A phenylalanine in a surface loop was the most distinctive residue of this site, a large hydrophobic side chain among mostly charged and polar neighbours. The target was a carboxypeptidase regulatory-like domain-containing protein from Catalimonadaceae, possibly a single domain of it, and the binder was an antibody Fv. All structures and outcomes here were computed by comparing modelled interfaces, and none was measured.

Target sequence: MMKKTLTLIAVVIMSCQNVPSASVPEADSSPIQFLKTSLQVTVRDNIGNVVEGAEVQLFTSKEDYQKETNPVGEKVYTDDKGRAKYIGLDARDYFVNVEKGDLNNFGAGIKTDSLVEKRMNKVTIIIE

Starting design: VH: EVQLVQSGAEVKKPGASVKVSCKASGYTFTSSSIHWVRQAPGQGLEWMGRIRADDGDTNYAQKFQGRVTMTRDTSISTAYMELSRLRSDDTAVYYCARRMLNYWGQGTLVTVSS VL: QSVLTQPPSVSEAPRQRVTISCSGSSSNSGSLSIHWYQQLPGKAPKLLIYYNNERYAGVSDRFSGSKSGTSASLAISGLQSEDEADYYCAAYDSSNGKSVFGGGTKLTVL

This is the structural model for those sequences.
Amino acid sequence: MMKKTLTLIAVVIMSCQNVPSASVPEADSSPIQFLKTSLQVTVRDNIGNVVEGAEVQLFTSKEDYQKETNPVGEKVYTDDKGRAKYIGLDARDYFVNVEKGDLNNFGAGIKTDSLVEKRMNKVTIIIE
Amino acid sequence: EVQLVQSGAEVKKPGASVKVSCKASGYTFTSSSIHWVRQAPGQGLEWMGRIRADDGDTNYAQKFQGRVTMTRDTSISTAYMELSRLRSDDTAVYYCARRMLNYWGQGTLVTVSS
Amino acid sequence: QSVLTQPPSVSEAPRQRVTISCSGSSSNSGSLSIHWYQQLPGKAPKLLIYYNNERYAGVSDRFSGSKSGTSASLAISGLQSEDEADYYCAAYDSSNGKSVFGGGTKLTVL
């Protein structure tokens, strides 16, 4: 039986921090609607379905992520669209832990890019 | 900090049953599975099965099908492993462990002897 | 189903390097990641390496892991007497929650 290969892709909509990692947006005129740096995590399974009720936690270091210590904010559970939101974050990278049942993201890329200040940053996390 | 604390050592006669408890703390108990692993004296680690804490779904190693029952009580964050029709080669240390086995209980010695 | 084969023992002198192998025997073992545990005498196992080559928090950089196909290795450099232990490889199948351990390897530092 062929083992499914899953690449976790955490994509942060960010272009203007000190280390741009995606294509730099040309002529970005985005309104400054958010006063707080925010992150939306969308959780999907390995065939693309959104996952409701997945537990999401953020950490600021690899050690904290591995030991499950000093989480950022409260635990958030994904809604019926597979989404969890964090408001009022720092403009930095975060380690993201996602679990539901036996499914998790422990073996794939788990760190966001640095968040774009005063924006809703979006990432998709695959659990398998 | 994540901790798994197991019930104490037990001595049983062949044919009896044993039920080992594993109380979890330091995380949301329903967010992950508890695995049970045993180790006979001088032998290697042997996976027995796992239970999902959220819905109680179980998956057992074939060797233990029909003799093992894994349950949990989410109100006290505790998982249980019961092994029936004990025989002398069930003498072992029984461990509980969390998710990809990064946290282990202290082990519970079960001795089966006449 | 999946079987993970380890040598029953290895030995090497202090300050040297040793490798411990872990070989899969089924087609699915080639796609599953390998994790490594150290078990000191009388203690519960402790995670060293997860997902083939990721070092767990607090684990010395003298420990490293690798995998190629169905074959995985744990390497320990700068051997110390404290490294005498049993070492286990393991695989998890998160699609059904099943796990398997290798038979274990006793390391002696001579």

The prefixes H: and L: mark the antibody's heavy and light chains, each numbered sequentially, and residues without a prefix belong to the target. The phenylalanine, Phe106, shared its loop with Gly101 and Asp102. Nearby lay a helix bearing Lys62, Gln66 and Lys67, followed by Glu68, and strands bearing Glu55 and Glu99. Each design was compared with the best so far, called the working design.

The first design combined L:N28D, L:E54R, L:Y56F and L:S94F. In CDR-L2, L:Glu54 had formed a salt bridge with Lys62, while L:Tyr56 lay against Gln66 and Lys67 and hydrogen-bonded to the Gln66 backbone. L:Ser94 had bonded to the Glu128 backbone, and L:Asn28 had no lasting contact. The set ranked worse and was dropped. L:Arg54 turned to Phe106 and Gly107, L:Phe56 kept only its packing on Gln66, and L:Phe94 merely grazed the target. The new contacts apparently did not repay the lost polar ones.

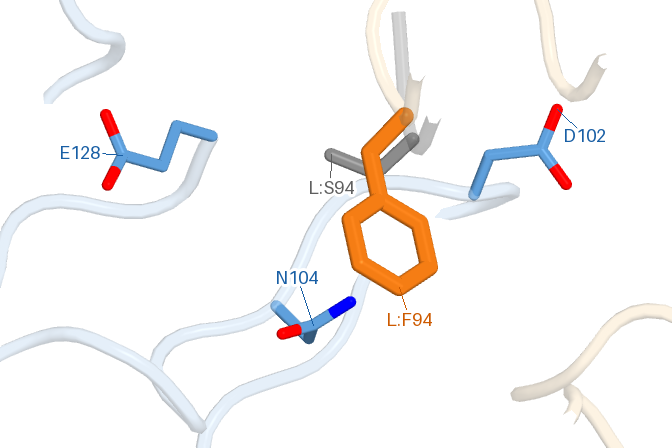
L:S94F is shown near Asp102, Asn104 and Glu128, with the old side chain gray, the new one orange and target residues blue. Here and below, any dashes link polar atoms that lie close in one sampled model; the discussion ignores those that don't recur across predictions.

The second design made H:R98Q and H:R99M in CDR-H3. Both arginines had formed salt bridges with Glu68 and Glu99, and H:Arg99 also rested on Phe106. The pair was predicted to weaken binding greatly and was discarded. No reliable binding geometry emerged, plausibly because neutral side chains left the two glutamates without countercharges.

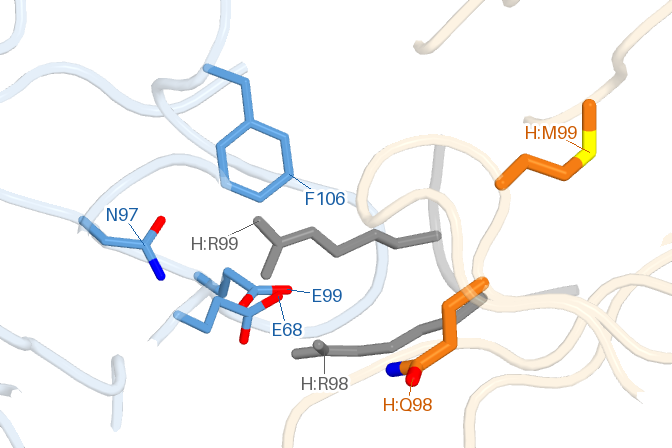
H:R98Q and H:R99M are laid onto the earlier pose, beside Glu68, Glu99 and Phe106.

Further along CDR-H3 came H:M100P and H:L101F. H:Met100 had leaned on Phe106, whereas H:Leu101 had no persistent target contact. This change was computed to be favorable and became the working design. H:Pro100 still met Phe106, and H:Phe101 stayed off the target. Elsewhere, H:Ser31 gained hydrogen bonds to Glu55 and the Gly101 backbone, while H:Arg99 lost its bridge to Glu68 and its packing on Glu99. Proline restricts a backbone, so a reshaped loop was one possible cause, though neither substitution was tested alone.

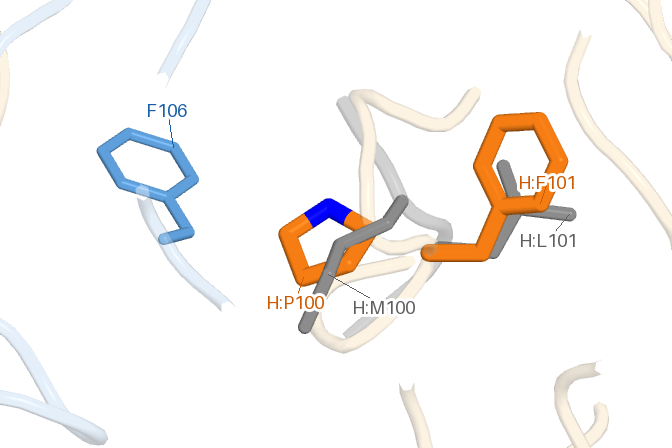
H:M100P and H:L101F are shown with Phe106.

The fourth design paired H:R50F with L:Y56R. H:Arg50, in CDR-H2, had packed against Asp102 and formed a salt bridge with it, and L:Tyr56 had held Gln66. The result ranked far worse and was set aside. H:Phe50 still touched Asp102 but could not balance its charge, and L:Arg56 hardly reached Gln66. Either loss could have contributed.

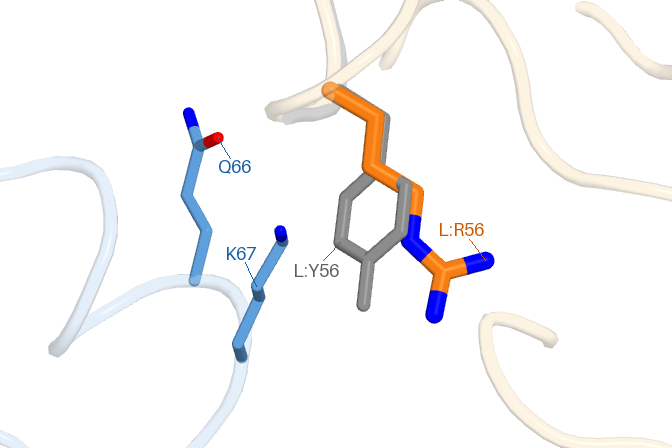
L:Y56R is shown beside Gln66 and Lys67.

Next, L:Y56W replaced the tyrosine on Gln66, and L:Y92F altered a CDR-L3 residue with no regular target contact. Together they were predicted to be harmless, but brought no gain and were not adopted. L:Trp56 gave up the backbone hydrogen bond and lay across Gln66 and Lys67, so its broader ring may have compensated.

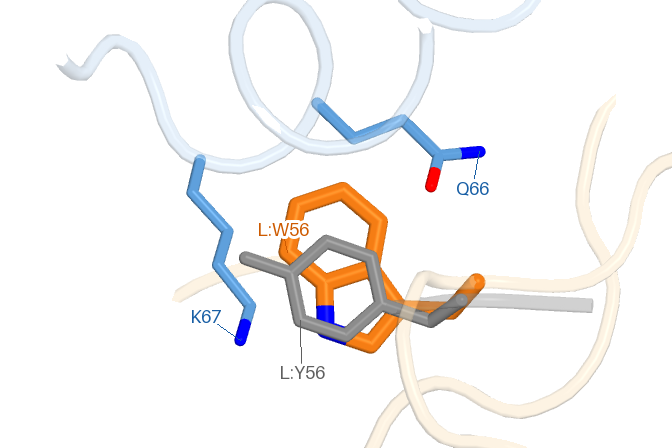
L:Y56W is shown with Gln66 and Lys67.

The sixth design introduced H:R50D, at the arginine bridging to Asp102, and L:G97H, at a glycine that only brushed that aspartate. It was expected to reduce affinity sharply and was rejected. H:Asp50 placed a negative charge close to Asp102, H:Ser33 lost its hydrogen bond to that side chain, and L:His97 found no stable partner. Repulsion in place of attraction was the likeliest explanation.

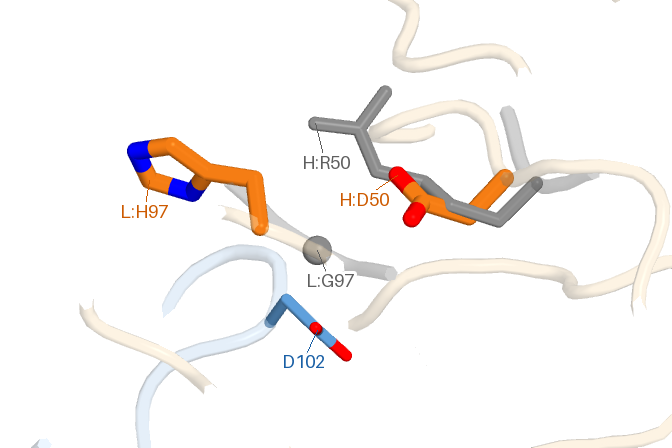
H:R50D and L:G97H are shown around Asp102.

The seventh design carried H:S32D, H:R52L, H:R98S and L:N96D. H:Ser32 had hydrogen-bonded to Glu99, H:Arg52 had lain against Asp102, H:Arg98 had bridged Glu68 and Glu99, and L:Asn96 had skimmed Asp102. The combination was predicted to be very harmful and went no further. The antibody could no longer be placed with confidence. Every substitution made it more negative near acidic target residues, which suggested a shared electrostatic cause.

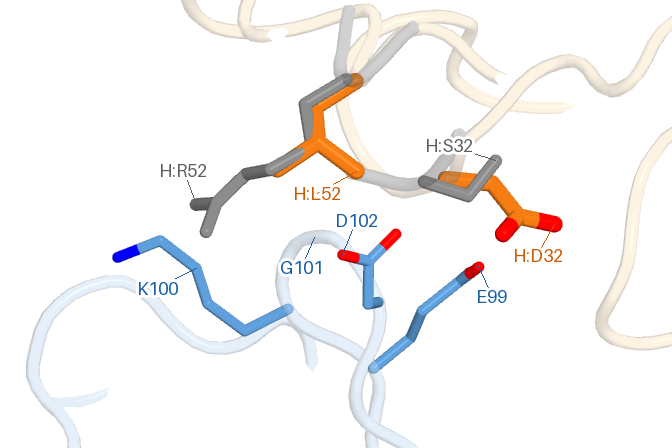
H:R52L and H:S32D are superimposed on the earlier pose, near Glu99, Gly101 and Asp102.

In the eighth design, H:S33T and L:S99G accompanied L:Y56W and L:Y92F. H:Ser33, in CDR-H1, had hydrogen-bonded to Asp102 and L:Tyr56 to the Gln66 backbone, while the other two residues had no steady contacts. Predicted to strengthen binding, this became the working design. H:Thr33 traded its hydrogen bond for packing on Gly101 and Asp102, H:Arg52 also settled on Gly101, and L:Trp56 rested on Gln66. Since L:Y56W with L:Y92F had been neutral, threonine's extra methyl group was a plausible source of the gain, but it could not be separated from L:S99G.

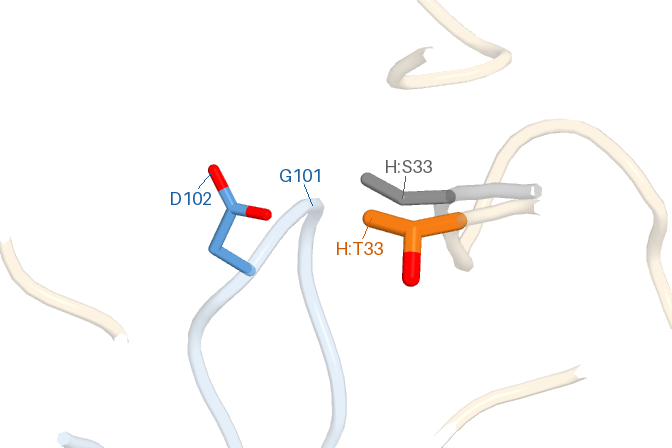
H:S33T is shown with Gly101 and Asp102.

The ninth design joined H:R50N to L:S94D. Both old residues had met Asp102, H:Arg50 through its salt bridge and L:Ser94 by packing. The pair was computed to be strongly unfavorable and was not kept. H:Asn50 scarcely touched Asp102, L:Asp94 made only glancing contact with Leu103 and Glu128, and H:Arg52 lost its packing on the loop. Asparagine was probably too short and, like the other replacements at H:50, lacked the positive charge.

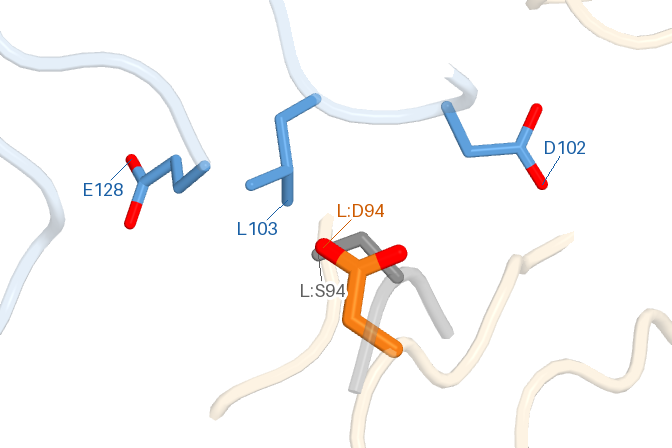
L:S94D is shown among Asp102, Leu103 and Glu128.

H:Y27K and H:R99L followed. H:Tyr27 had lightly touched Glu68 and Lys75, and H:Arg99 by now donated a hydrogen bond to the Asp102 backbone. This design ranked much worse and was abandoned. Its placement on the target was too uncertain to interpret. Leucine, like methionine earlier, could not supply that hydrogen bond, although losing the tyrosine might also have disturbed CDR-H1.

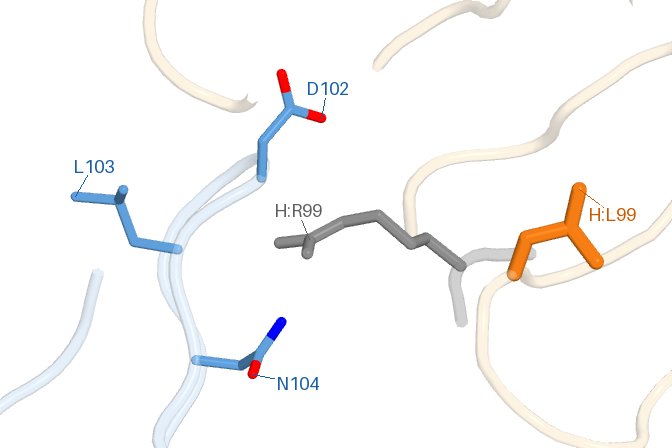
H:R99L is shown near Asp102, Leu103 and Asn104.

The eleventh design combined H:R98E, at the arginine between Glu68 and Glu99, with L:Y50F, at a framework tyrosine hydrogen-bonded to Gln66. Binding was predicted to weaken severely, so the working design stood. Again no dependable complex was obtained. A glutamate facing two glutamates was the main suspect, with the missing tyrosine hydroxyl a possible further cost.

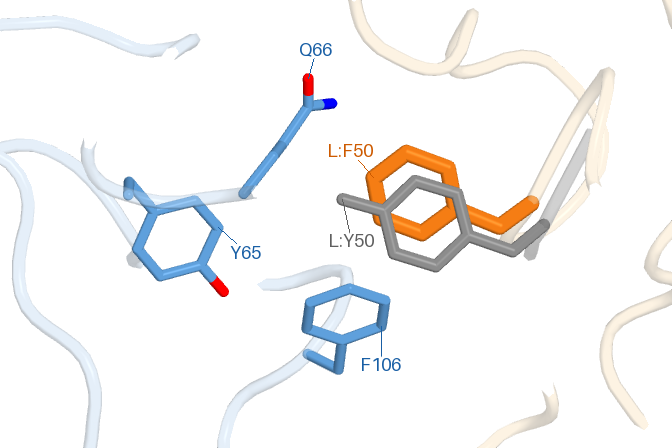
L:Y50F is shown with Tyr65, Gln66 and Phe106.

The twelfth design made H:D54S and H:Y103F. H:Asp54, in CDR-H2, had no sustained contact, and H:Tyr103, at the end of CDR-H3, only brushed Gln66 and Lys67. The pair was expected to enhance affinity and became the working design. H:Phe103 packed against Lys67, and H:Ser31 regained a hydrogen bond to Glu55 that had lapsed in the eighth design. H:Ser54 made no contact, but removing a negative charge near an acidic surface could have helped, as could the closer fit of the ring.

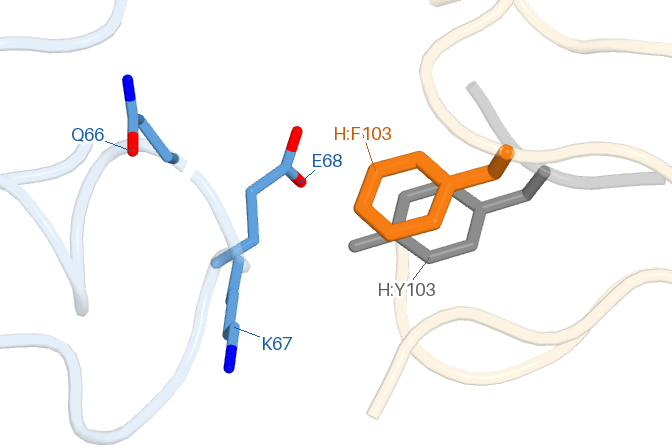
H:Y103F is shown beside Gln66, Lys67 and Glu68.

Then L:Y50I and L:W56L changed two aromatic residues at Gln66, the tyrosine that hydrogen-bonded to it and the tryptophan that lay against it. The prediction was highly unfavorable, and both were left behind. L:Ile50 touched Gly107 instead, while L:Leu56 still packed on Gln66. As with phenylalanine at L:50, the hydrogen bond was impossible, and the smaller side chains probably covered this surface less well.

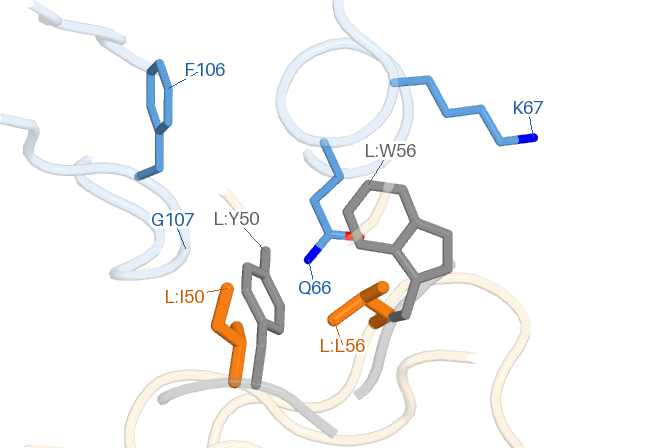
L:Y50I and L:W56L are shown with Gln66, Lys67, Phe106 and Gly107.

The fourteenth design brought together H:S31H, H:R52N, L:S33D and L:R55N. H:Ser31 had bonded to Glu55 and the Gly101 backbone, and H:Arg52 had covered Gly101 and formed a salt bridge with Asp102. L:Arg55 had bonded to Gln66 through its backbone, and L:Ser33 had no consistent contact. These were predicted to be very harmful and were not retained. The backbone bonds survived, and H:His31 exchanged its Glu55 hydrogen bond for one to the Gly53 backbone while packing on Glu55 and Tyr77. H:Asn52 barely reached Gly101, so the lost salt bridge and reduced positive charge were likely contributors.

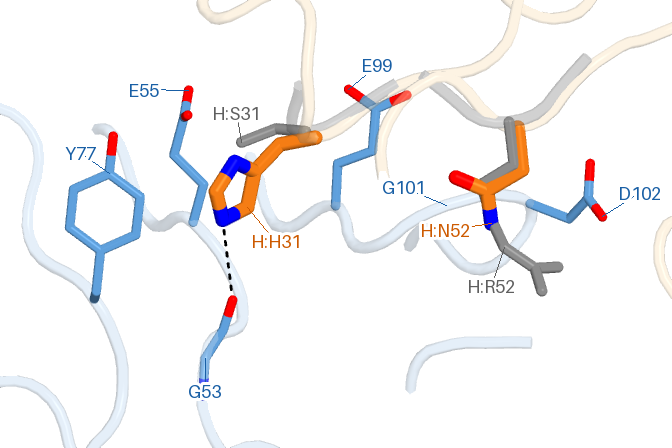
H:S31H and H:R52N are shown with Gly53, Glu55, Tyr77, Gly101 and Asp102.

The fifteenth design altered CDR-H1 with H:T28V, H:S32N and H:T33A, and added the reversion L:W56Y at Gln66. H:Thr28 had hydrogen-bonded to Glu55 and Lys75, H:Ser32 had bonded to Glu99, and H:Thr33 had fitted against Gly101 and Asp102. It ranked far worse and was discarded. H:Asn32 kept the Glu99 bond and L:Tyr56 recovered its backbone bond, but H:Val28 and H:Ala33 made only faint contact. The missing hydroxyl at H:28 and lost bulk at H:33 therefore seemed the likelier causes.

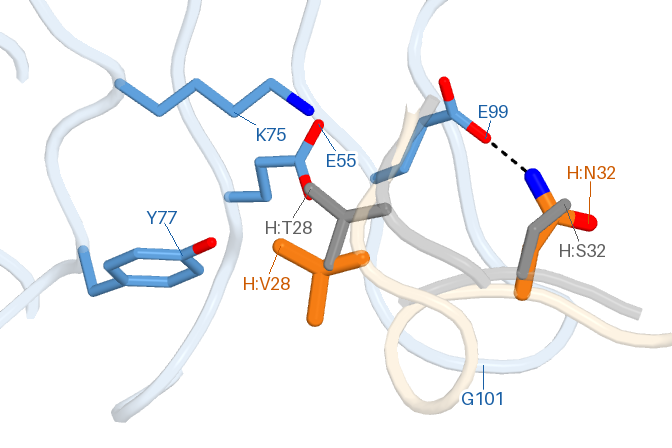
H:T28V and H:S32N are shown near Glu55, Lys75 and Glu99.

The twelfth design was the best overall and ranked far better than the start, with a confidently predicted interface. It carried H:S33T, H:D54S, H:M100P, H:L101F, H:Y103F, L:Y56W, L:Y92F and L:S99G.

Final design: VH: EVQLVQSGAEVKKPGASVKVSCKASGYTFTSSTIHWVRQAPGQGLEWMGRIRASDGDTNYAQKFQGRVTMTRDTSISTAYMELSRLRSDDTAVYYCARRPFNFWGQGTLVTVSS VL: QSVLTQPPSVSEAPRQRVTISCSGSSSNSGSLSIHWYQQLPGKAPKLLIYYNNERWAGVSDRFSGSKSGTSASLAISGLQSEDEADYYCAAFDSSNGKGVFGGGTKLTVL

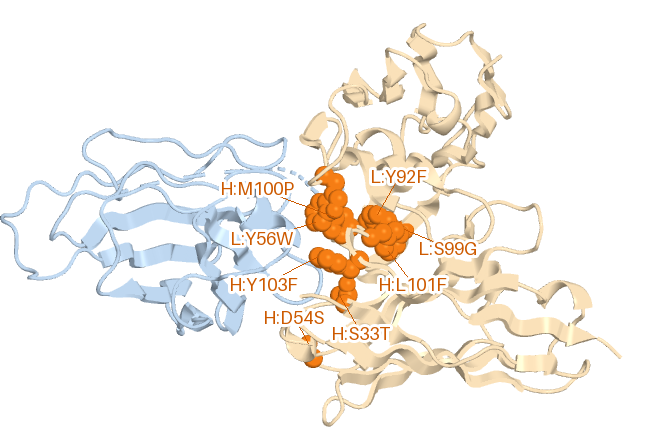
The final complex is shown with the target pale blue, the binder pale orange and the side chains that differ from the start as orange spheres.

Above all, the predictions favored arginines facing the target's acidic residues: H:Arg50 and H:Arg52 at Asp102, H:Arg98 between Glu68 and Glu99, and H:Arg99 at the Asp102 backbone. Every design that replaced one fared far worse, although each also carried other substitutions. Around this charged core they favored small hydroxyl-bearing side chains at H:28, H:31 and H:32 for Glu55, Lys75 and Glu99, and threonine at H:33 against Gly101 and Asp102.

Nonpolar packing came from H:Pro100 and L:Tyr51 on Phe106, and from H:Phe103 on Lys67. At the helix, the preferred designs kept a tyrosine at L:50 to bond with Gln66, a tryptophan or tyrosine at L:56 to cover it, and a glutamate at L:54 opposite Lys62. The predictions argued against adding acidic side chains near Asp102, Glu68 or Glu99, removing the hydroxyls that hydrogen-bonded from H:28 and L:50, and replacing the aromatic residues around Gln66 with smaller aliphatic ones.